The target was a putative phage metallopeptidase domain-containing protein from the Patescibacteria group.

Target sequence: MQKYIKNHKRGRGIVWEVAPDVKKRLSHLVTSLDISWVKPTRVFCLRSFNAKTHAIARIWGLGKIWQGVLQVEAAYIVEVISEKYDKLPEVEKDKVILHEITHIPRNFSGALAPHIRRGPRNFHRKLEVLVAQYFRSLK

Starting binder sequence: MTDEELDELLDKLVPPDRKEEVKKALKTAQALLIEYAKNSGHPLTEEEADLNMLVGIAATAKAHGTDIDDYANQ

Structure prediction before any mutation:
């Protein structure tokens, strides 16, 4: 079942699988931190192998072109890179997934929030608040 | 993503009577996205194009009552 999403490129290319562990973690974080603008049922979670990125995780949005042609609502994929993500301690996995969640705009439009460190004014502060809330919820 | 990989995913994830319509829509959306990205000066890599196709497939499957996350639990 997991293999049905595999990329057929030359065996050494990138391969994706459904990542139920990532979905469980994302859903738990959204619920525990009351991240009301994220709809977990419309965030799909994948694990990749042989990706050529230096990132530990990436997020992809279903843009307006796709929504219009397919007549579907907005959605996102959160992708973890197996070779970098799977070996992380649990707290570091939480931080990685929370970081990706911050890219989802409040209107859940299928776009991604920009990574401008100086503005949006509160991007870095919002991440700090979410992390602090998470650690408070663990007690 | 090859045409055969797409067919295999759609056979599992969408009703058979909707497969060809969905396949055509997915390919149309992908072609438009690729052209838009190229004209913006930021062409998609093969990985980016494939991931956008996977998002489209996942969203379409859900619209037809199938969540790809459920297949991971089987």
């Amino acid at each position: 079942m997991q293999k049905y999403i595999k990329n057929h490129k030359r065996g050494r290319g990138i391969v994706w699988e459904v990542a139920p562990d990532v979905k469980k973690r994302l859903s738990h974080l959204v619920t525990s931190l009351d991240i009301s603008w994220v709809k977990p049922t419309r965030v799909f979670c994948l694990r990749s192998f042989n990706a050529k990125t230096h990132a530990i995780a990436r997020i992809w949005g279903l843009g307006k072109i796709w929504q219009g042609v397919l007549q579907v609502e907005a959605a996102y994929i959160v992708e973890v890179i197996s070779e970098k993500y799977d070996k992380l301690p649990e707290v570091e996995k939480d931080k990685v997934i929370l970081h990706e969640i911050t890219h989802i705009p409040r209107n859940f439009s299928g776009a991604l929030a920009p990574h401008i460190r100086r503005g949006p004014r509160n991007f870095h502060r919002k991440l700090e608040v979410l992390v602090a809330q998470y650690f408070r919820s663990l007690k | 993503m090859t045409d055969e990989e797409l067919d295999e995913l759609l056979d599992k994830l969408v009703p058979p009577d909707r497969k060809e319509e969905v396949k055509k829509a997915l390919k149309t959306a992908q072609a438009l996205l690729i052209e838009y990205a190229k004209n913006s000066g930021h062409p998609l890599t093969e990985e980016e194009a494939d991931l956008n196709m996977l998002v489209g497939i996942a969203a379409t499957a859900k619209a037809h009552g199938t969540d790809i996350d459920d297949y991971a639990n089987q």

All structures and effects on binding described here were predicted by a computer model, and none was measured in a laboratory.

## Design 1: Q30L and L51P

The starting binder served as the first parent, the best design so far. Q30L replaced a helix 2 glutamine lying against target W66, and L51P a helix 3 leucine touching target W16, W60 and E79.

The pair was predicted to impair binding severely and was dropped. No reliable bound structure emerged. Proline lacks the backbone hydrogen that helps hold a helix together, making L51P the likelier cause, although neither edit was tested alone.

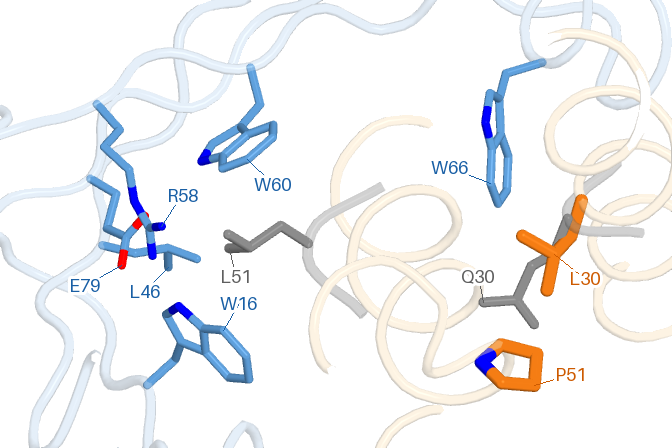
L51P and Q30L superimposed on the parent's pose, with old side chains gray, new ones orange, and target residues, including W16, W60, W66 and E79, blue. Only one of the repeated predictions is pictured each time, with dashes for its possible hydrogen bonds; the description keeps to bonds found in a majority of the models.

## Design 2: Y36L and M53F

Y36L changed a helix 2 tyrosine with no consistent target contact, while M53F changed a helix 3 methionine that grazed target W66.

Predicted affinity was far lower, and the parent stayed. The binder could not be placed with confidence, so contacts offered no explanation. A rigid phenylalanine may have fitted poorly, or the tyrosine may have supported the binder's fold.

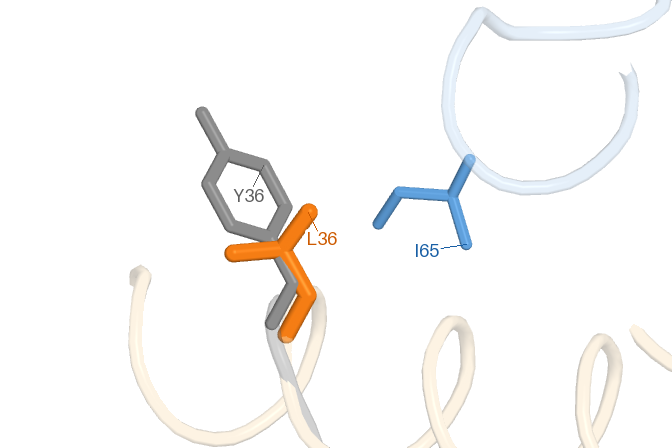
Binder edit Y36L beside target I65.

## Design 3: L26I and V55Y

L26I altered a helix 2 leucine resting on target W66 and L70. V55Y enlarged a helix 3 valine that met target L62 and I77.

This design ranked far lower and was discarded. Its placement was uncertain. Tyrosine may have been too large for the valine's space, though the differently branched isoleucine could also have contributed.

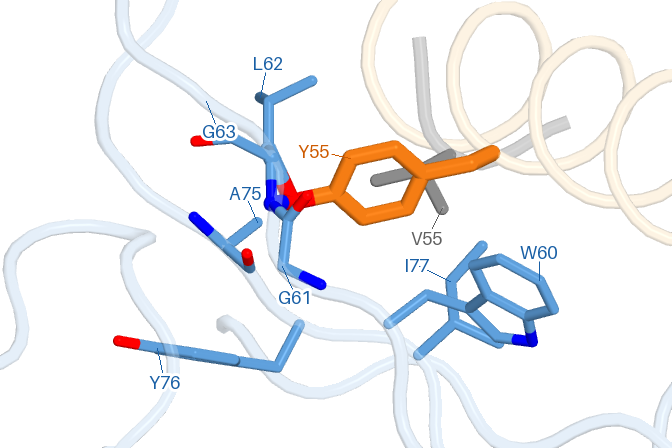
Binder edit V55Y among target W60, L62, A75 and I77.

## Design 4: L33S and Y71L

L33S put a small polar residue in helix 2, where leucine had touched target W66. Y71L replaced a helix 4 tyrosine lying against target M1 and Y4.

The result was a large predicted gain, and both edits passed into the new parent. Binder S33 stayed against target W66 and added a hydrogen bond to it, while binder L71 only brushed target M1 and Q2. Smaller side chains may have let the helices settle better, but the credit could not be divided between the edits.

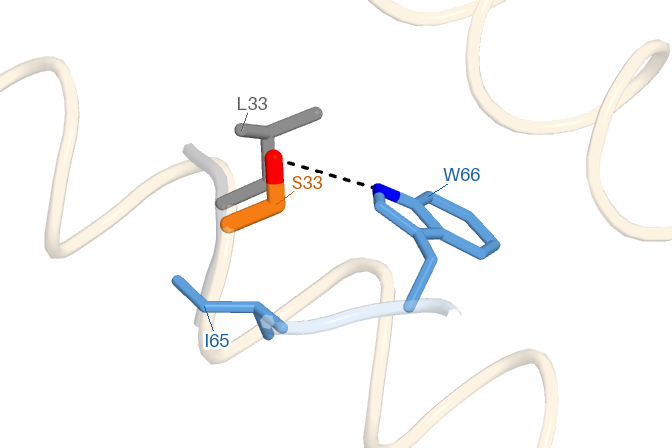
Binder edit L33S with target I65 and W66.

## Design 5: D69M

D69M replaced a helix 4 aspartate that touched target F44 and formed a salt bridge with target K23.

The edit was predicted to improve binding, and this design became the parent. Methionine lost the salt bridge but reached target V18, A19, K23, F44 and C45, and binder I68 gained contact with target V18. A flexible nonpolar chain plausibly suited this largely hydrophobic patch, offering an alternative to charge pairing.

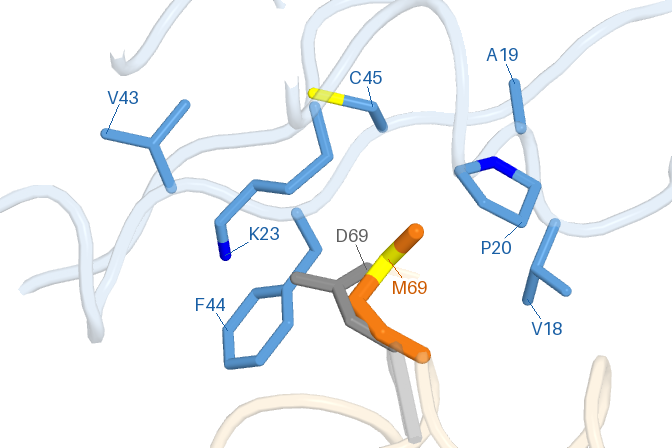
Binder edit D69M with target V18, A19, K23, F44 and C45.

## Design 6: S33A and E47K

S33A removed the helix 2 hydroxyl bonded to target W66. E47K reversed the charge of a helix 3 glutamate that touched target I14, hydrogen-bonded to the backbone of target K52 and formed a salt bridge with target R58.

Predicted affinity was about the same, and the parent was retained. Alanine still touched target W66, suggesting that the hydrogen bond was dispensable. Lysine lay against target I14 and W60 and paired with target E79, perhaps offsetting repulsion from target R58.

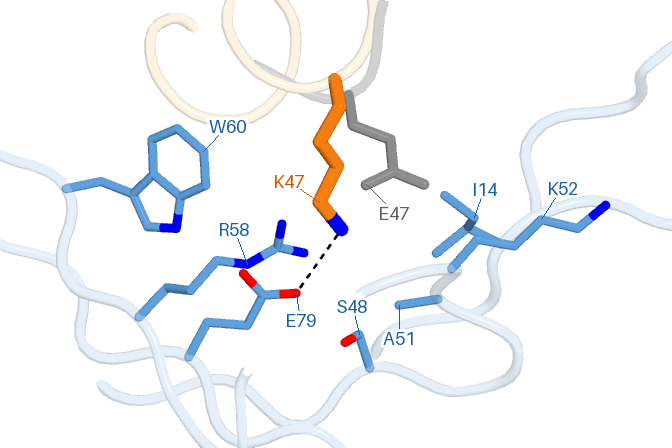
Binder edit E47K near target I14, K52, R58, W60 and E79.

## Design 7: E8D

E8D shortened a helix 1 glutamate that had no lasting contact with the target.

The design ranked level with the parent and was not kept. Aspartate made no regular contact either, so preserving the charge outside the interface probably changed little.

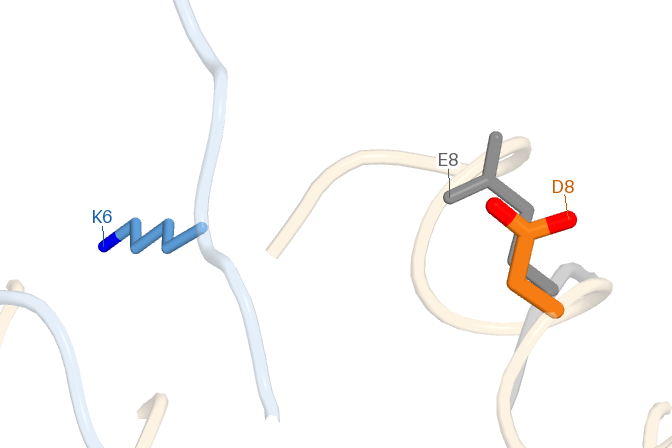
Binder edit E8D with target K6.

## Design 8: L51M and M69D

L51M changed the helix 3 leucine on target W16 and W60. M69D restored aspartate in helix 4, where methionine had covered the patch around target V18 and F44.

There was no clear predicted gain or loss, and the parent stood. Binder M51 kept only target W60, while binder D69 regained the salt bridge to target K23 and hydrogen-bonded to the backbone of target C45. Undoing D69M might have been expected to cost something. The polar contacts or L51M may have compensated, but the paired edits left this unresolved.

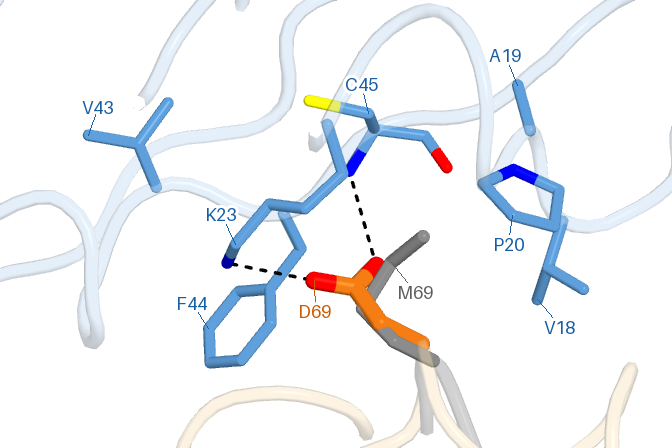
Binder edit M69D with target V18, K23, F44 and C45.

## Design 9: E47Q and Q74Y

E47Q neutralized the helix 3 glutamate that engaged target I14, K52 and R58. Q74Y changed the binder's last residue, which had no stable partner on the target.

Predicted binding hardly moved, and neither edit was carried forward. Binder Q47 retained only target I14, and the tyrosine found no partner. The salt bridge apparently added little, perhaps because charged groups must give up favorable contacts with water to pair.

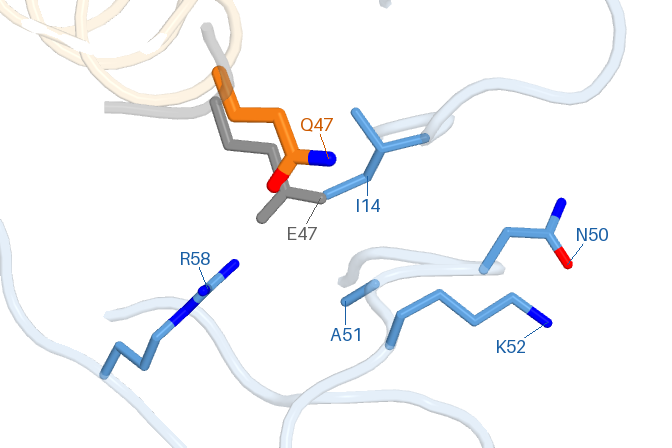
Binder edit E47Q near target I14, K52 and R58.

## Design 10: E5L

E5L replaced a helix 1 glutamate that touched target K6 and N7 and hydrogen-bonded to the backbone of target H8.

The design ranked alongside the parent, which remained in place. Leucine met target I5 and N7, while binder D50 and the backbone of binder T2 formed hydrogen bonds to target N7. This target loop seemed to accept different contacts of similar worth.

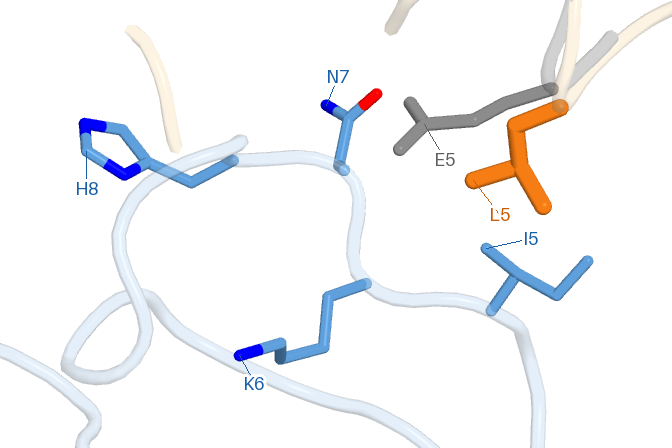
Binder edit E5L beside target I5, K6, N7 and H8.

## Design 11: L32M

L32M exchanged a helix 2 leucine on target I65 for a longer, unbranched side chain.

Predicted affinity was essentially unchanged, and leucine was kept. Methionine reached both I65 and V69 of the target, while binder I68 lost target V18. Either nonpolar residue appeared adequate against this target helix.

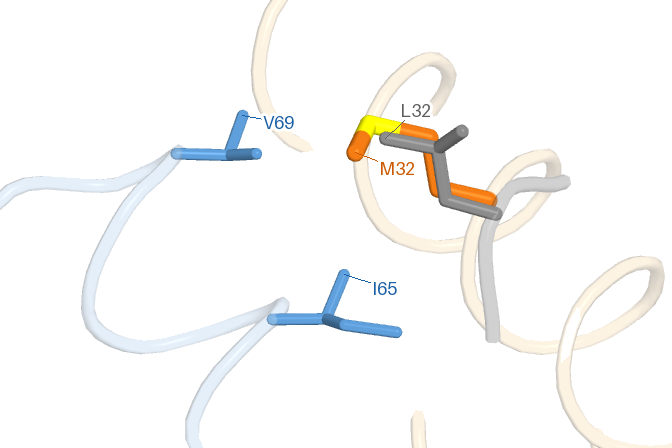
Binder edit L32M with target I65 and V69.

## Design 12: E5K and V55I

E5K reversed the helix 1 charge beside target K6, N7 and H8. V55I added one carbon to the helix 3 valine nestled among target W60, L62, A75, Y76 and I77.

The pair was predicted to be roughly neutral and was set aside. Lysine made no dependable contact. Isoleucine held nearly the same site, gaining target G61 and losing target Y76, which suggested room for a modest aliphatic enlargement.

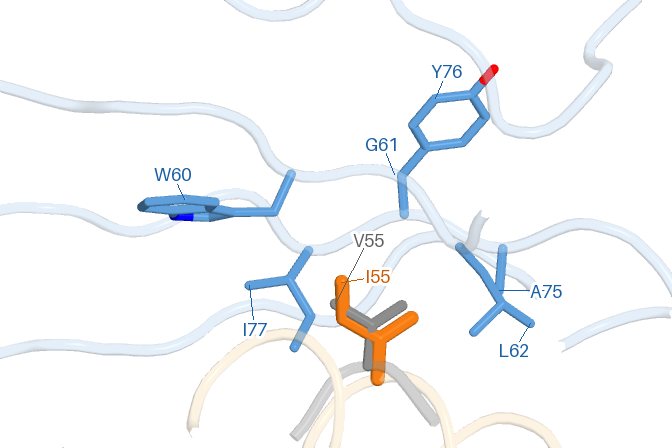
Binder edit V55I among target W60, G61, L62, A75, Y76 and I77.

## Design 13: E47D and K62L

Both edits lay in helix 3. E47D shortened the glutamate that reached target I14, K52 and R58, and K62L replaced a lysine against target T41 and F44.

The ranking scarcely shifted, so the parent stayed. Aspartate kept only target I14, again suggesting that the salt bridge was optional. Leucine touched target R42 and F44, probably standing in for the nonpolar stem of lysine.

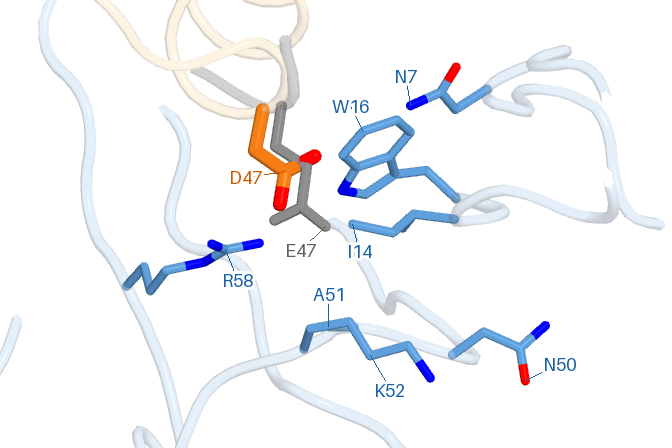
Binder edit E47D near target I14, K52 and R58.

## Design 14: T28Y

T28Y introduced an aromatic ring in helix 2, where threonine had rested on target V69.

Predicted binding was comparable to the parent's, and the edit was not adopted. Tyrosine also touched only target V69, so its extra bulk seemed to find no further surface to cover.

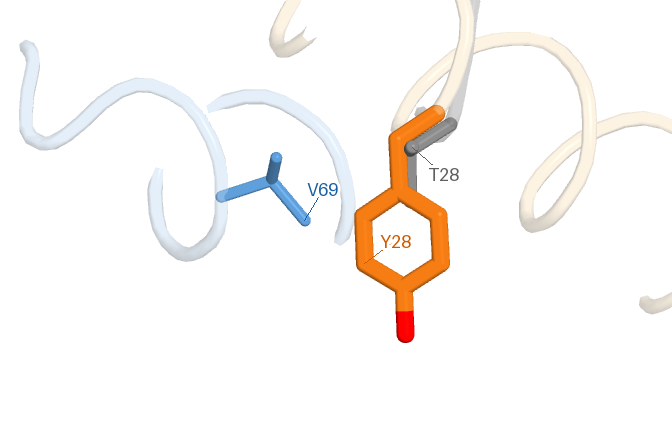
Binder edit T28Y beside target V69.

## Design 15: T2E

T2E added a negative charge to the binder's opening loop, where threonine had made no persistent target contact.

This design ranked about equal to the parent and did not replace it. Glutamate only skimmed target R10. A glancing approach between opposite charges near a chain end was probably too loose to matter.

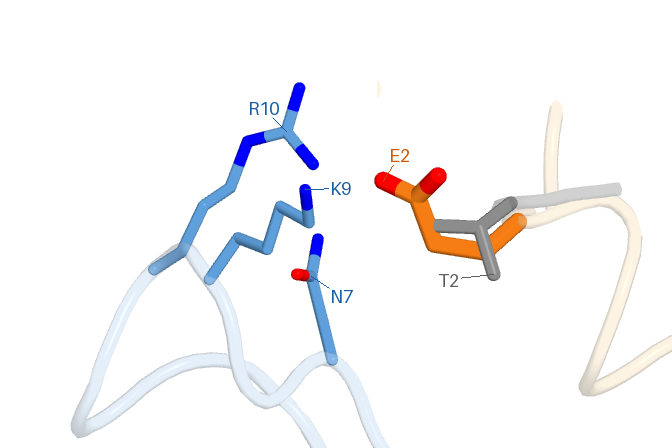
Binder edit T2E with target N7, K9 and R10.

## Design 16: A29G and L71Y

A29G removed a helix 2 methyl group that sat against target W66 and V69. L71Y restored tyrosine in helix 4, where the parent's leucine touched target V18.

A predicted loss followed, and both edits were rejected. Glycine barely reached target W66 and V69, binder M53 lost target W66, and tyrosine met target M1 instead of V18. Glycine may have loosened the packing and destabilized its helix, or tyrosine may have undone part of the gain in design 4. The two effects could not be separated.

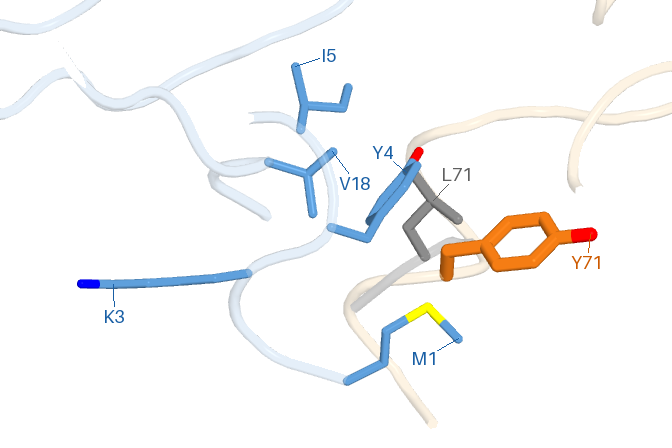
Binder edit L71Y with target M1, Y4 and V18.

## Design 17: S33N and D50P

S33N enlarged the helix 2 serine bonded to target W66, and D50P replaced a helix 3 aspartate lying on target W16.

Predicted affinity was much lower, and the parent was kept. The model gave no trustworthy arrangement of the complex. As in design 1, a proline probably disrupted helix 3, although crowding by asparagine could not be excluded.

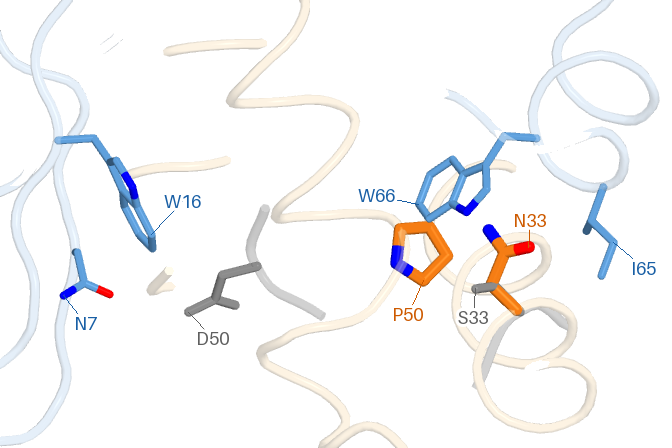
Binder edits S33N and D50P superimposed on the parent's pose, with target N7, W16, I65 and W66.

## Design 18: Y36H and V55I

Y36H changed a helix 2 tyrosine that touched target I65 in this parent. V55I enlarged the helix 3 valine in the site around target W60, L62 and I77.

No appreciable change in binding was predicted, and neither edit was retained. Histidine preserved the contact with target I65, and isoleucine sat as it had in design 12. Each replacement presumably resembled the original closely enough in shape.

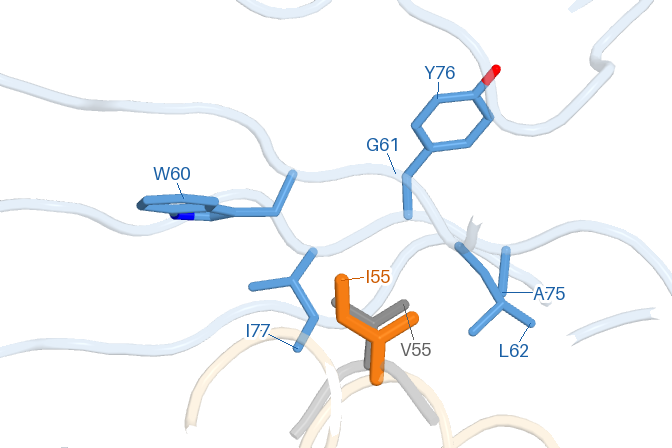
Binder edit V55I with target W60, G61, L62, A75 and I77.

## What the predictions favored

The best binder overall was design 5, which carried L33S, Y71L and D69M and had a far higher predicted affinity than the start.

Final binder sequence: MTDEELDELLDKLVPPDRKEEVKKALKTAQALSIEYAKNSGHPLTEEEADLNMLVGIAATAKAHGTDIMDLANQ

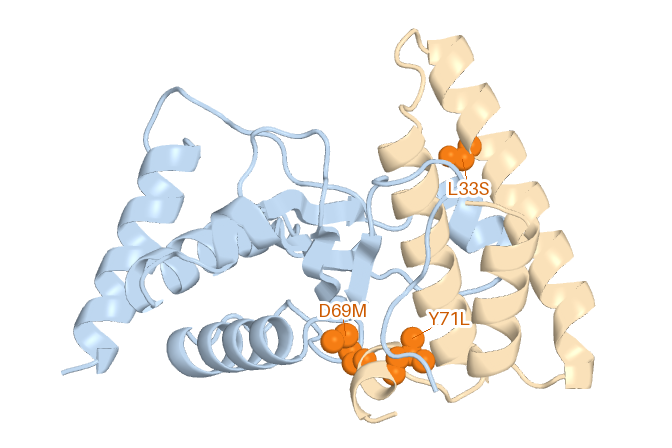
The final complex, with the target pale blue, the binder pale orange and the side chains changed from the start as orange spheres.

The confidently modelled final interface was largely nonpolar. Binder helix 3 laid L51, L54 and V55 across the target strands bearing W16, W60 and I77. The predictions favored nonaromatic hydrophobic residues there, accepting leucine or methionine at 51 and valine or isoleucine at 55.

Binder helix 2 covered target I65, W66, V69 and L70. The higher-ranking designs faced the tryptophan with small residues, alanine at 29 and serine or alanine at 33, and had leucine or methionine at 32. In helix 4, near target V18 and F44, they had leucine at 71, although its effect was never isolated. Methionine at 69 gave a predicted gain on its own, yet aspartate did about as well alongside L51M. Changing the charge at binder positions 2, 5, 47 and 62 brought no evident benefit.

The predictions argued most consistently against proline within helix 3. They also disfavored designs with tyrosine at 55, glycine at 29, or Y36L together with M53F, though each of these warnings came from paired edits. Overall, they favored intact helices, small side chains facing target W66, and moderately sized hydrophobic ones against the target's strands.